# Mutating a minibinder against the pilus protein PilZ

The target was the pilus protein PilZ from Alphaproteobacteria.

Target sequence: MASTGKQLYENAAQEDRSAPRERISIPASLRASGGKGYQTVVRDLSMSGFSATAMSRIHPGTYCWLTLPGMESMAAKVIWWDEGMVGCAFENLIAPIIYEDLMVRWRLKGWLGKSEG

Starting binder sequence: SLNDSPAMRELRHKMILAVLNGEDGKEIVEEYKKAVKEGKVTKEEIRKYIEEYEKAAKKVKSKYYKASLLKYKEILEKVLKEVEQ

Co-folded model of the target and the binder:
């Protein structure tokens, strides 16, 4: 009957063939409304949203703020939480040129792990 | 969407990697120049990204990240100067 928010998120990502499906690891800070910020790792990132580690449940509909390295905090809304992960939709799209640089930079960091970096 | 030609997208990604690896950009400038001369990348595309990287650099807090964005701009500016000489 009802699909989980995670399932709906994954269905939408599958429908967007232009979106990168590669996993990433961006260290970041996440703050849910009413709480303190904490360190997280962003695992999926698109111009419209992200998924990140969240060991404590965050209720869907909660406003949150994501701070990526070197960037101002970005407002988002929690869509789902499941098994230590949270999925959120940004209130405002990430500028395409910044998104590209982030993806090249952070996808490459996984690549550059070979180079003792 | 950035709406790049495939060649421009490939070269911009190579440029980003070159800067991350601490390279001075001489090799990527030559690759851009060749692409322009072969008609695979246009001067208009390059001017667009000079502007876009400058705008992006103004929005970024980190001096290191800002310096990277400005380095991309500098590389593209050098390409234009050398193809228009």
């Amino acid at each position: 009957m009802a699909s989980t928010g995670k399932q709906l998120y994954e269905n939408a990502a599958q429908e967007d063939r232009s979106a990168p499906r590669e996993r990433i690891s961006i260290p970041a800070s996440l703050r849910a409304s009413g709480g303190k910020g904490y360190q997280t790792v962003v695992r999926d990132l698109s111009m419209s949203g992200f998924s990140a580690t969240a060991m404590s449940r965050i209720h869907p509909g909660t406003y949150c703020w994501l701070t990526l390295p070197g960037m101002e905090s970005m407002a988002a809304k929690v869509i789902w939480w499941d098994e230590g992960m949270v999925g959120c939709a940004f209130e405002n799209l990430i500028a395409p040129i910044i998104y590209e640089d982030l993806m090249v930079r952070w996808r490459l960091k996984g690549w550059l792990g070979k180079s003792e970096g | 969407s950035l709406n790049d030609s495939p060649a421009m997208r490939e070269l911009r990604h190579k440029m980003i990697l070159a800067v991350l690896n601490g390279e001075d950009g001489k090799e990527i400038v030559e690759e851009y120049k060749k692409a322009v001369k072969e008609g695979k990348v246009t001067k208009e595309e390059i001017r667009k990204y000079i502007e876009e990287y400058e705008k992006a650099a103004k929005k970024v807090k980190s001096k290191y990240y800002k310096a990277s964005l400005l380095k991309y701009k500098e590389i593209l500016e050098k390409v234009l100067k050398e193809v228009e000489q």

All structures and outcomes here were predicted rather than measured, and real binding may differ.

(1) The first mutant changed L to V at position 2, D to G at 4, H to F at 13 and L to Q at 20. Binder L2 had rested on target P96 and E100, D4 lay near the like-charged E100, H13 hydrogen-bonded to E100 and touched V104, and L20 met R105. In simulations, this mutant was predicted to bind far less favorably than the starting design, which remained the incumbent. It could not be placed reliably on the target. Phenylalanine cannot make histidine's hydrogen bond, one possible cause among several.

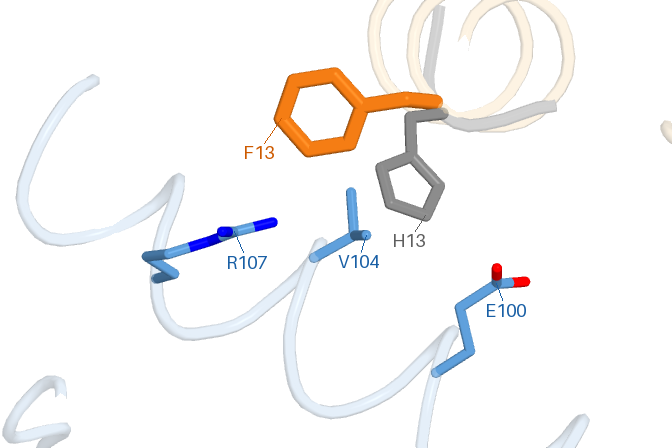
H to F at position 13, overlaid on the incumbent's pose, with the old side chain gray, the new one orange and target E100, V104 and R107 blue. In every panel, a dashed line is a polar contact in that particular model; the text goes by what most predictions agree on, which may be fewer bonds.

(2) Next came L to M at position 17 and K to V at 61. Binder L17 had touched target V104 and L108, while K61 lay against target E72 and made a backbone-to-backbone hydrogen bond with G70. The predicted effect on binding was about neutral, and the incumbent stayed. These contacts all survived, and the valine also reached target M71. Methionine probably served as a similar hydrophobic group, and a backbone bond does not require lysine.

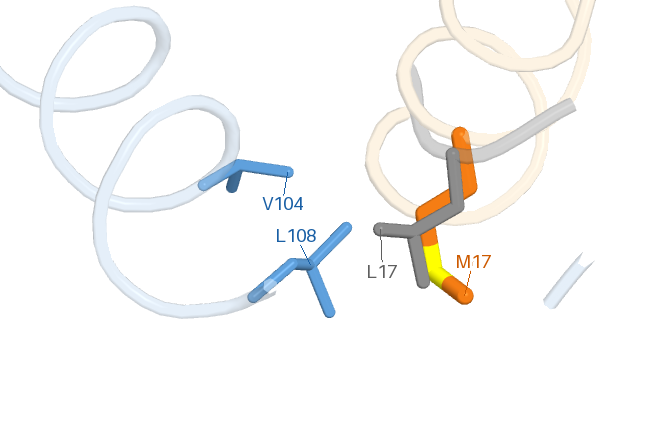
L to M at position 17, with target V104 and L108.

(3) This mutant changed I to S at position 28, Y to N at 49, Y to V at 65 and Y to R at 72. Binder I28 had no steady partner, Y49 touched target I97, and Y65 and Y72 hydrogen-bonded to target D101, with Y65 also against R105. The modelled complex appeared less stable than the incumbent's. The valine met target M71 and the arginine formed a salt bridge with D101, but the asparagine lost I97. The new ion pair apparently could not offset the other changes.

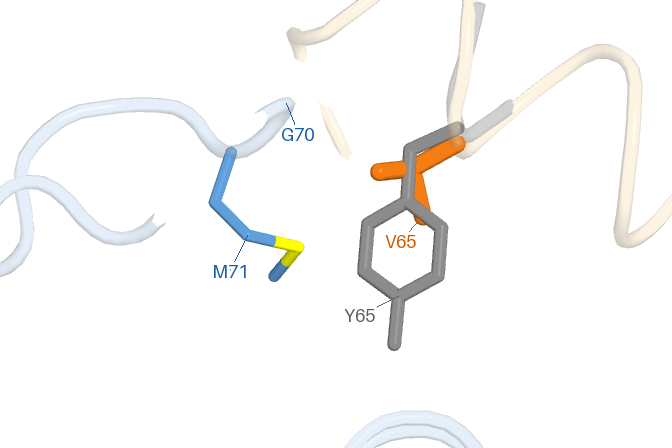
Y to V at position 65, with target G70 and M71 and the old binder overlaid on the new pose.

(4) The mutations were S to R at position 1, R to D at 12, L to P at 20 and E to D at 52. Binder S1 had grazed target P96, R12 formed a salt bridge with E100, L20 touched R105, and E52 touched I97. The set was predicted to be highly detrimental to binding. No dependable pose emerged. Aspartate at 12 would probably repel target E100, and proline may have distorted the first helix.

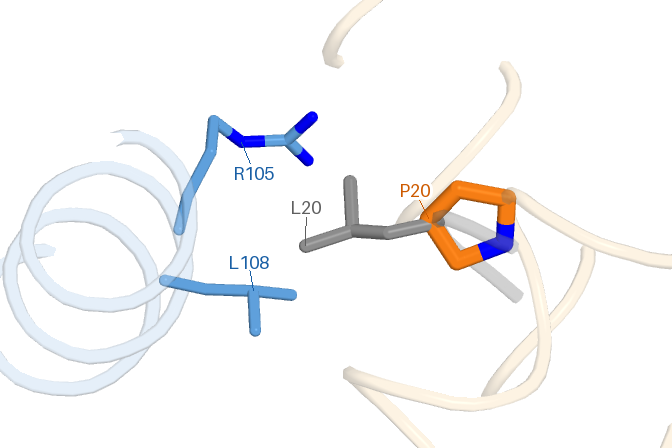
L to P at position 20, overlaid on the incumbent's pose, with target R105 and L108.

(5) Here L to W at position 2 accompanied I to H at 16. The leucine had lain against target P96 and E100, the isoleucine against V104. In the prediction, the mutant seemed to bind far less strongly than the incumbent. Its placement was uncertain. Tryptophan may have been too bulky, or histidine too polar to sit against a valine.

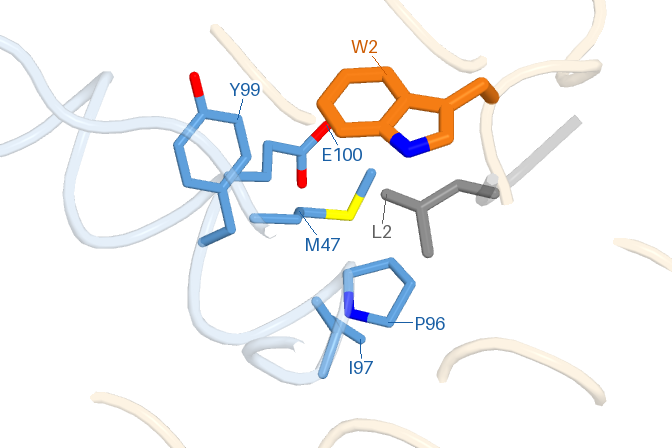
L to W at position 2, overlaid on the incumbent's pose, with target P96, E100 and their neighbors.

(6) This mutant combined I to R at position 16, N to F at 21, A to V at 56 and Y to D at 64. Binder I16 had touched target V104 and A56 had touched I98; the others had no steady contact. In simulations, its computed binding was far less favorable than the incumbent's. No trustworthy arrangement was found. A long, charged arginine at a hydrophobic contact was a plausible, though not isolated, cause.

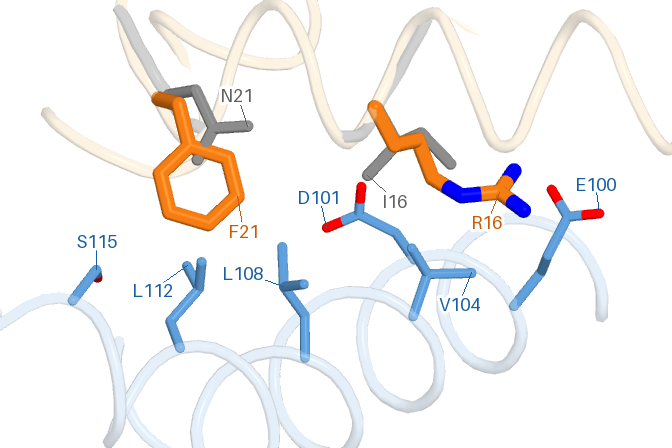
I to R at position 16 and N to F at 21, overlaid on the incumbent's pose, with target residues including V104, L108 and L112.

(7) The next pair was L to Y at position 17 and N to W at 21. Binder L17 had spanned target V104 and L108, while N21 had no lasting partner. The computed effect on binding was negative. Tryptophan reached target L112, but tyrosine kept only L108. Contact with V104 may have been worth more than a new one at the edge.

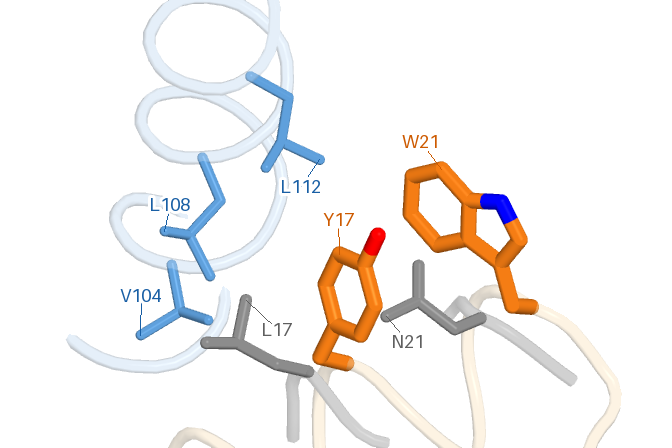
L to Y at position 17 and N to W at 21, with target V104, L108 and L112.

(8) D to A at position 4 removed a negative charge near target E100, and I to A at 16 shortened a side chain resting on target V104. The predicted complex appeared far less stable than the incumbent's. It had no well-defined pose. Relieving repulsion should do little harm, so lost hydrophobic bulk at 16 was the likelier cause.

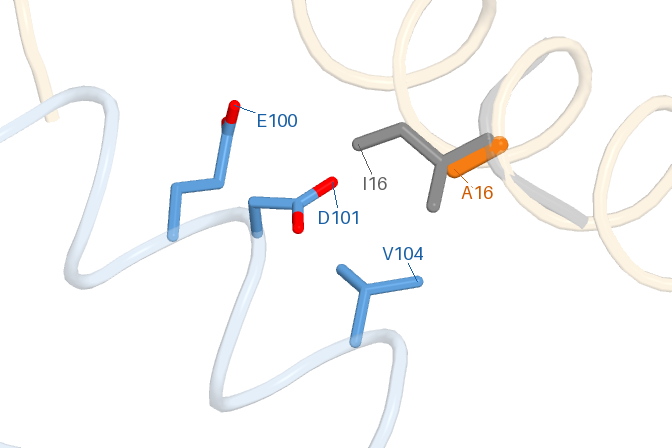
I to A at position 16, overlaid on the incumbent's pose, with target E100, D101 and V104.

(9) This mutant carried Y to F at position 53 and K to N at 61. The tyrosine had touched target I97, the lysine G70 and E72. The pair was predicted to be detrimental to binding. The pose was too uncertain for contacts to explain why.

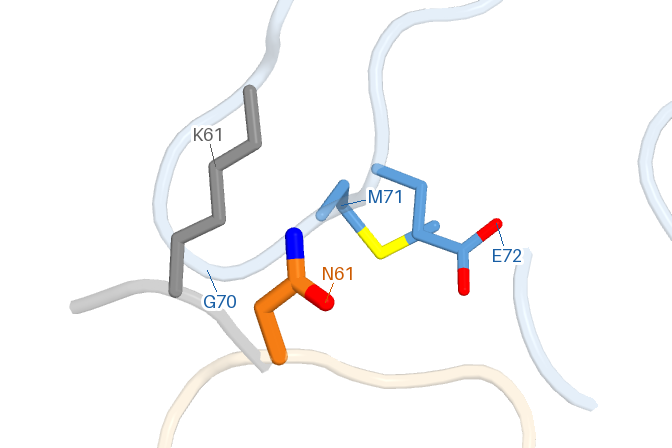
K to N at position 61, with target G70, M71 and E72.

(10) Y to F at position 53 and K to N at 61 returned, joined by L to Y at 20 and Y to V at 65. Binder L20 and Y65 had both touched target R105, and Y65 hydrogen-bonded to D101. The modelled mutant seemed to bind far less strongly than the incumbent. Again it could not be placed reliably. The steeper drop suggested an extra cost at 20, 65 or both.

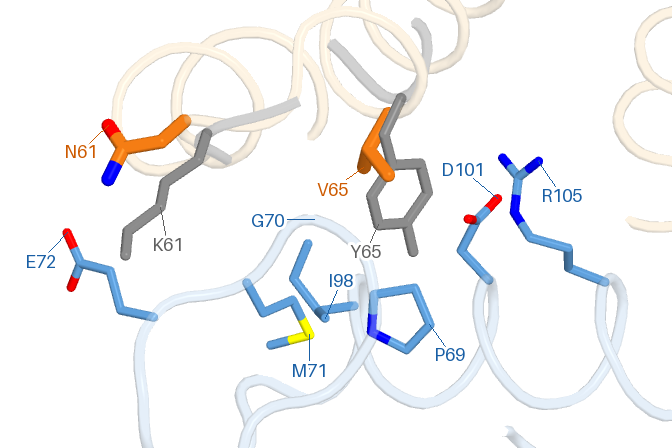
Y to V at position 65 and K to N at 61, overlaid on the incumbent's pose, with target residues including G70, E72, D101 and R105.

(11) Y to I at position 53 came with S to T at 62. The tyrosine had leaned on target I97, and the serine only brushed G70. In simulations, the mutant was predicted to bind less favorably than the incumbent. Its contacts were unresolved. Both new side chains branch close to the backbone, which may have suited the helix or loop poorly.

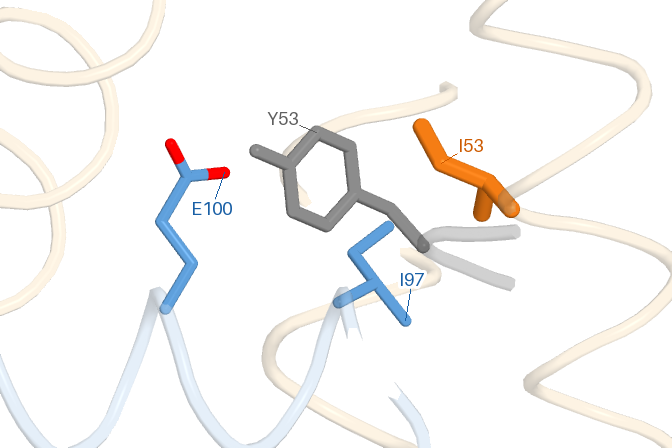
Y to I at position 53, with target I97 and E100.

(12) The mutations were H to Q at position 13, Y to F at 53, V to T at 60 and K to D at 61. Binder H13 had engaged target E100 and V104, Y53 touched I97, V60 grazed G70 and I98, and K61 held G70 and E72. The expected effect on binding was negative. Glutamine and phenylalanine preserved their predecessors' contacts, but threonine had no steady partner, and aspartate lost the backbone bond and sat near target E72. Binder A56 also left target I98, and Y65 lost its bond to D101. Charge repulsion may have displaced the loop.

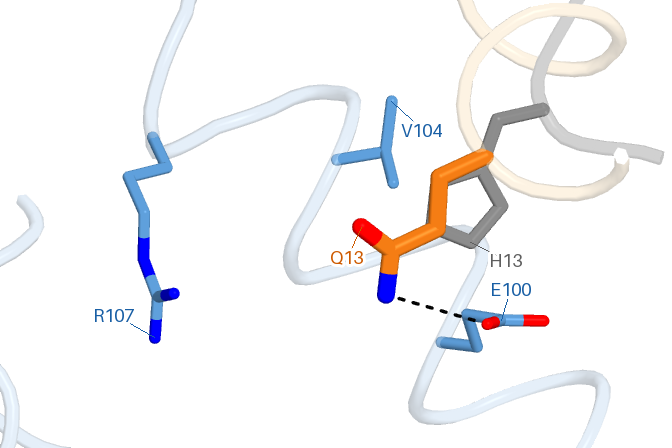
H to Q at position 13, with target E100, V104 and R107.

(13) This mutant paired E to L at position 52 with K to N at 61. The glutamate had touched target I97, the lysine G70 and E72. The modelled complex appeared about as stable as the incumbent's, and neither mutation was kept. Leucine retained I97, while asparagine merely brushed E72. Unless leucine compensated, the lysine's contacts were dispensable, which cast suspicion on phenylalanine at 53 in mutant 9.

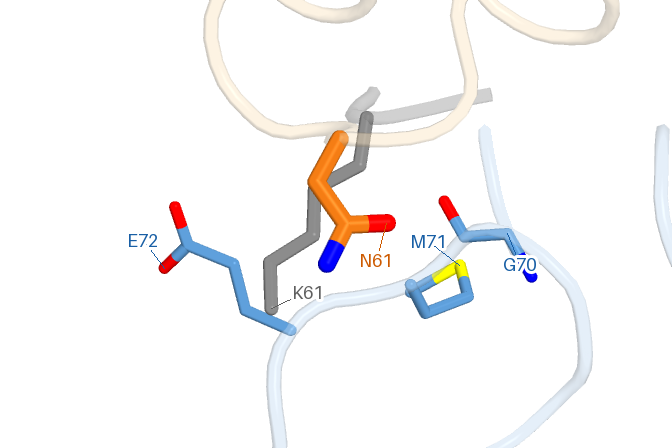
K to N at position 61, beside target G70, M71 and E72.

(14) L to R at position 20 and L to R at 69 came together. Binder L20 had rested on target R105, and L69 lightly touched I98 and D101. The pair was predicted to be detrimental to binding. No clear pose emerged. Arginine at 20 may have been repelled by target R105 and K109, and arginine at 69 may have crowded the interface.

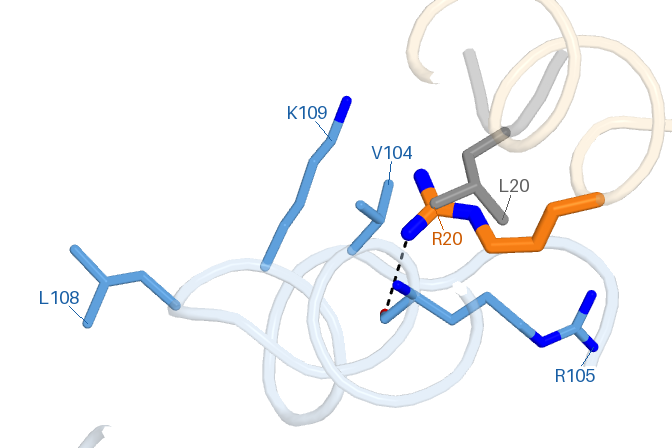
L to R at position 20, with target V104, R105, L108 and K109.

(15) Next were V to T at position 60 and Y to L at 65. The valine had grazed target G70 and I98; the tyrosine hydrogen-bonded to D101 and touched R105. In the prediction, this mutant seemed to bind more strongly, and it became the incumbent. Threonine hydrogen-bonded to target E72, leucine settled against M71 and I98, and binder S62 gained a hydrogen bond to the backbone of target G70. Leucine probably suited this hydrophobic patch, where the shorter valine in mutant 3 had reached only M71, but the two mutations' contributions could not be separated.

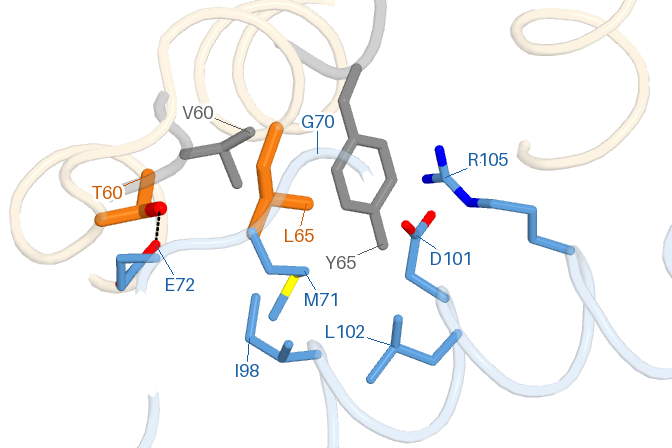
Y to L at position 65 and V to T at 60, with target residues including M71, E72, I98 and D101.

(16) The new incumbent received L to D at position 20, E to M at 45, S to H at 62 and V to I at 83. Binder L20 had touched target R105, and S62 bonded to G70 and touched M71; the others had no steady contact. In simulations, the mutant was predicted to bind more favorably, and all four mutations were carried forward. Aspartate kept R105 and formed a salt bridge with target K109. Histidine kept the G70 bond and lay across G70, M71 and E72. Binder I16 gained target R105, T60 lost its bond to E72, and D4 no longer sat near E100, while M45 and I83 made no steady contact. Charge pairing and fuller loop packing were the likeliest reasons.

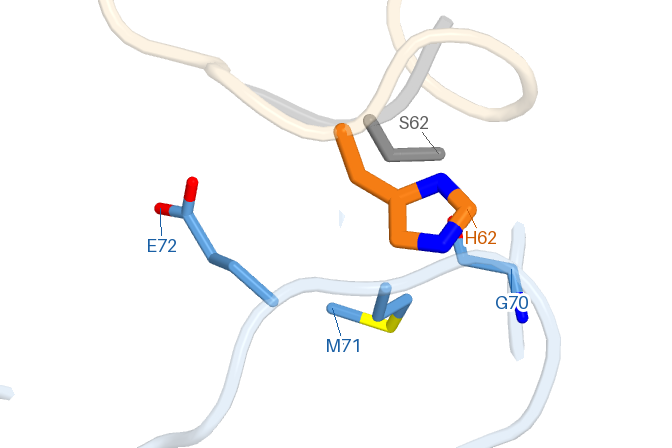
S to H at position 62, with target G70, M71 and E72.

(17) This mutant changed R to H at position 12, I to M at 16, E to M at 52 and Y to Q at 53. Binder R12 had paired with target E100, I16 touched E100, V104 and R105, and Y53 rested on I97, which E52 grazed. The predicted effect on binding was strongly negative. The binder had no reliable placement, perhaps because a salt bridge and hydrophobic packing were disturbed together.

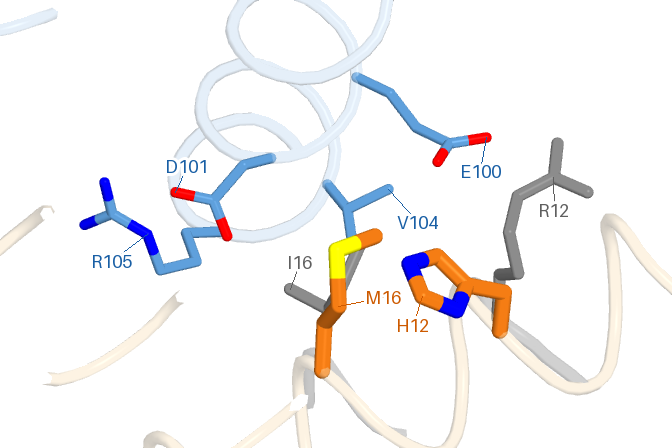
I to M at position 16 and R to H at 12, overlaid on the incumbent's pose, with target E100, D101, V104 and R105.

(18) Starting residues were restored by D to L at position 20, H to S at 62, L to Y at 65 and I to V at 83. Binder D20 had engaged target R105 and K109, H62 covered G70 through E72, L65 touched I98, and I83 had no partner. The modelled complex appeared less stable than the incumbent's. The K109 salt bridge vanished, serine covered less of the loop, and binder I16 left target R105. Tyrosine met target M71, I98 and R105, and binder T60 regained its bond to E72, apparently without making up the loss.

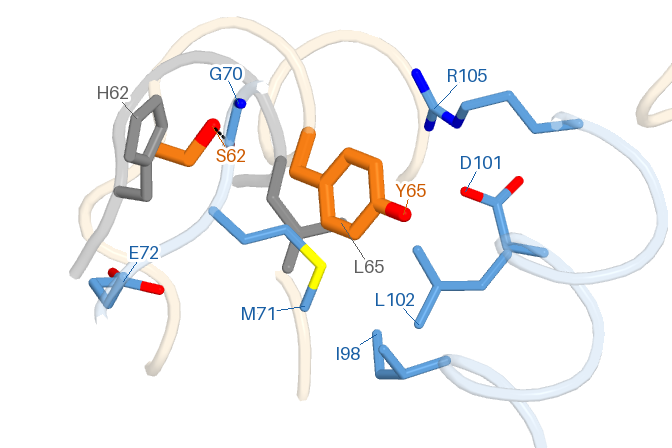
L to Y at position 65 and H to S at 62, with target residues including G70, M71, I98 and R105.

The best design was mutant 16, predicted to bind far better than the start, with a confidently modelled interface. It carried D20, M45, T60, H62, L65 and I83.

Final sequence: SLNDSPAMRELRHKMILAVDNGEDGKEIVEEYKKAVKEGKVTKEMIRKYIEEYEKAAKKTKHKYLKASLLKYKEILEKVLKEIEQ

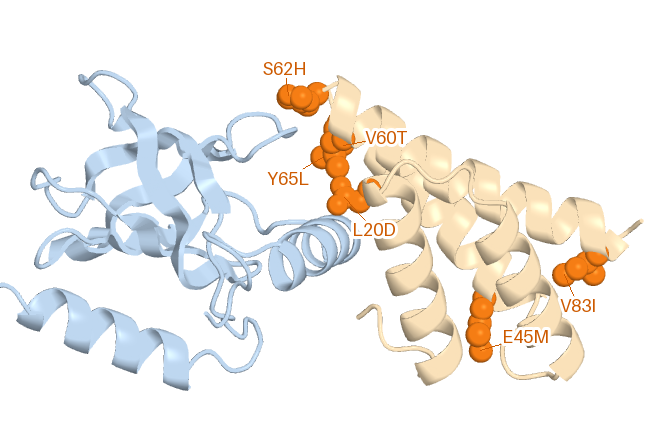
The final complex, with the target pale blue, the binder pale orange and side chains that differ from the start as orange spheres.

The predictions favored a binder that held both the target helix from P96 to K109 and the loop from G70 to E72. On the binder's first helix, that meant positive R12 and hydrogen-bonding H13 facing target E100, hydrophobic I16 and L17 over target V104 and L108, and acidic D20 beside target R105 and K109. Elsewhere, binder L2 covered target P96, aromatic Y49 and Y53 covered I97, aliphatic L65 and L69 met I98, and Y72 hydrogen-bonded to D101. Binder H62 both bonded to and lay against the target loop.

The predictions disfavored every mutant that replaced binder R12, I16 or Y53. They also argued against acids facing target E100 or E72, proline or arginine at binder position 20, and large aromatics at 17 and 21 together. Because mutations always came in groups, these preferences for individual positions remained inferences.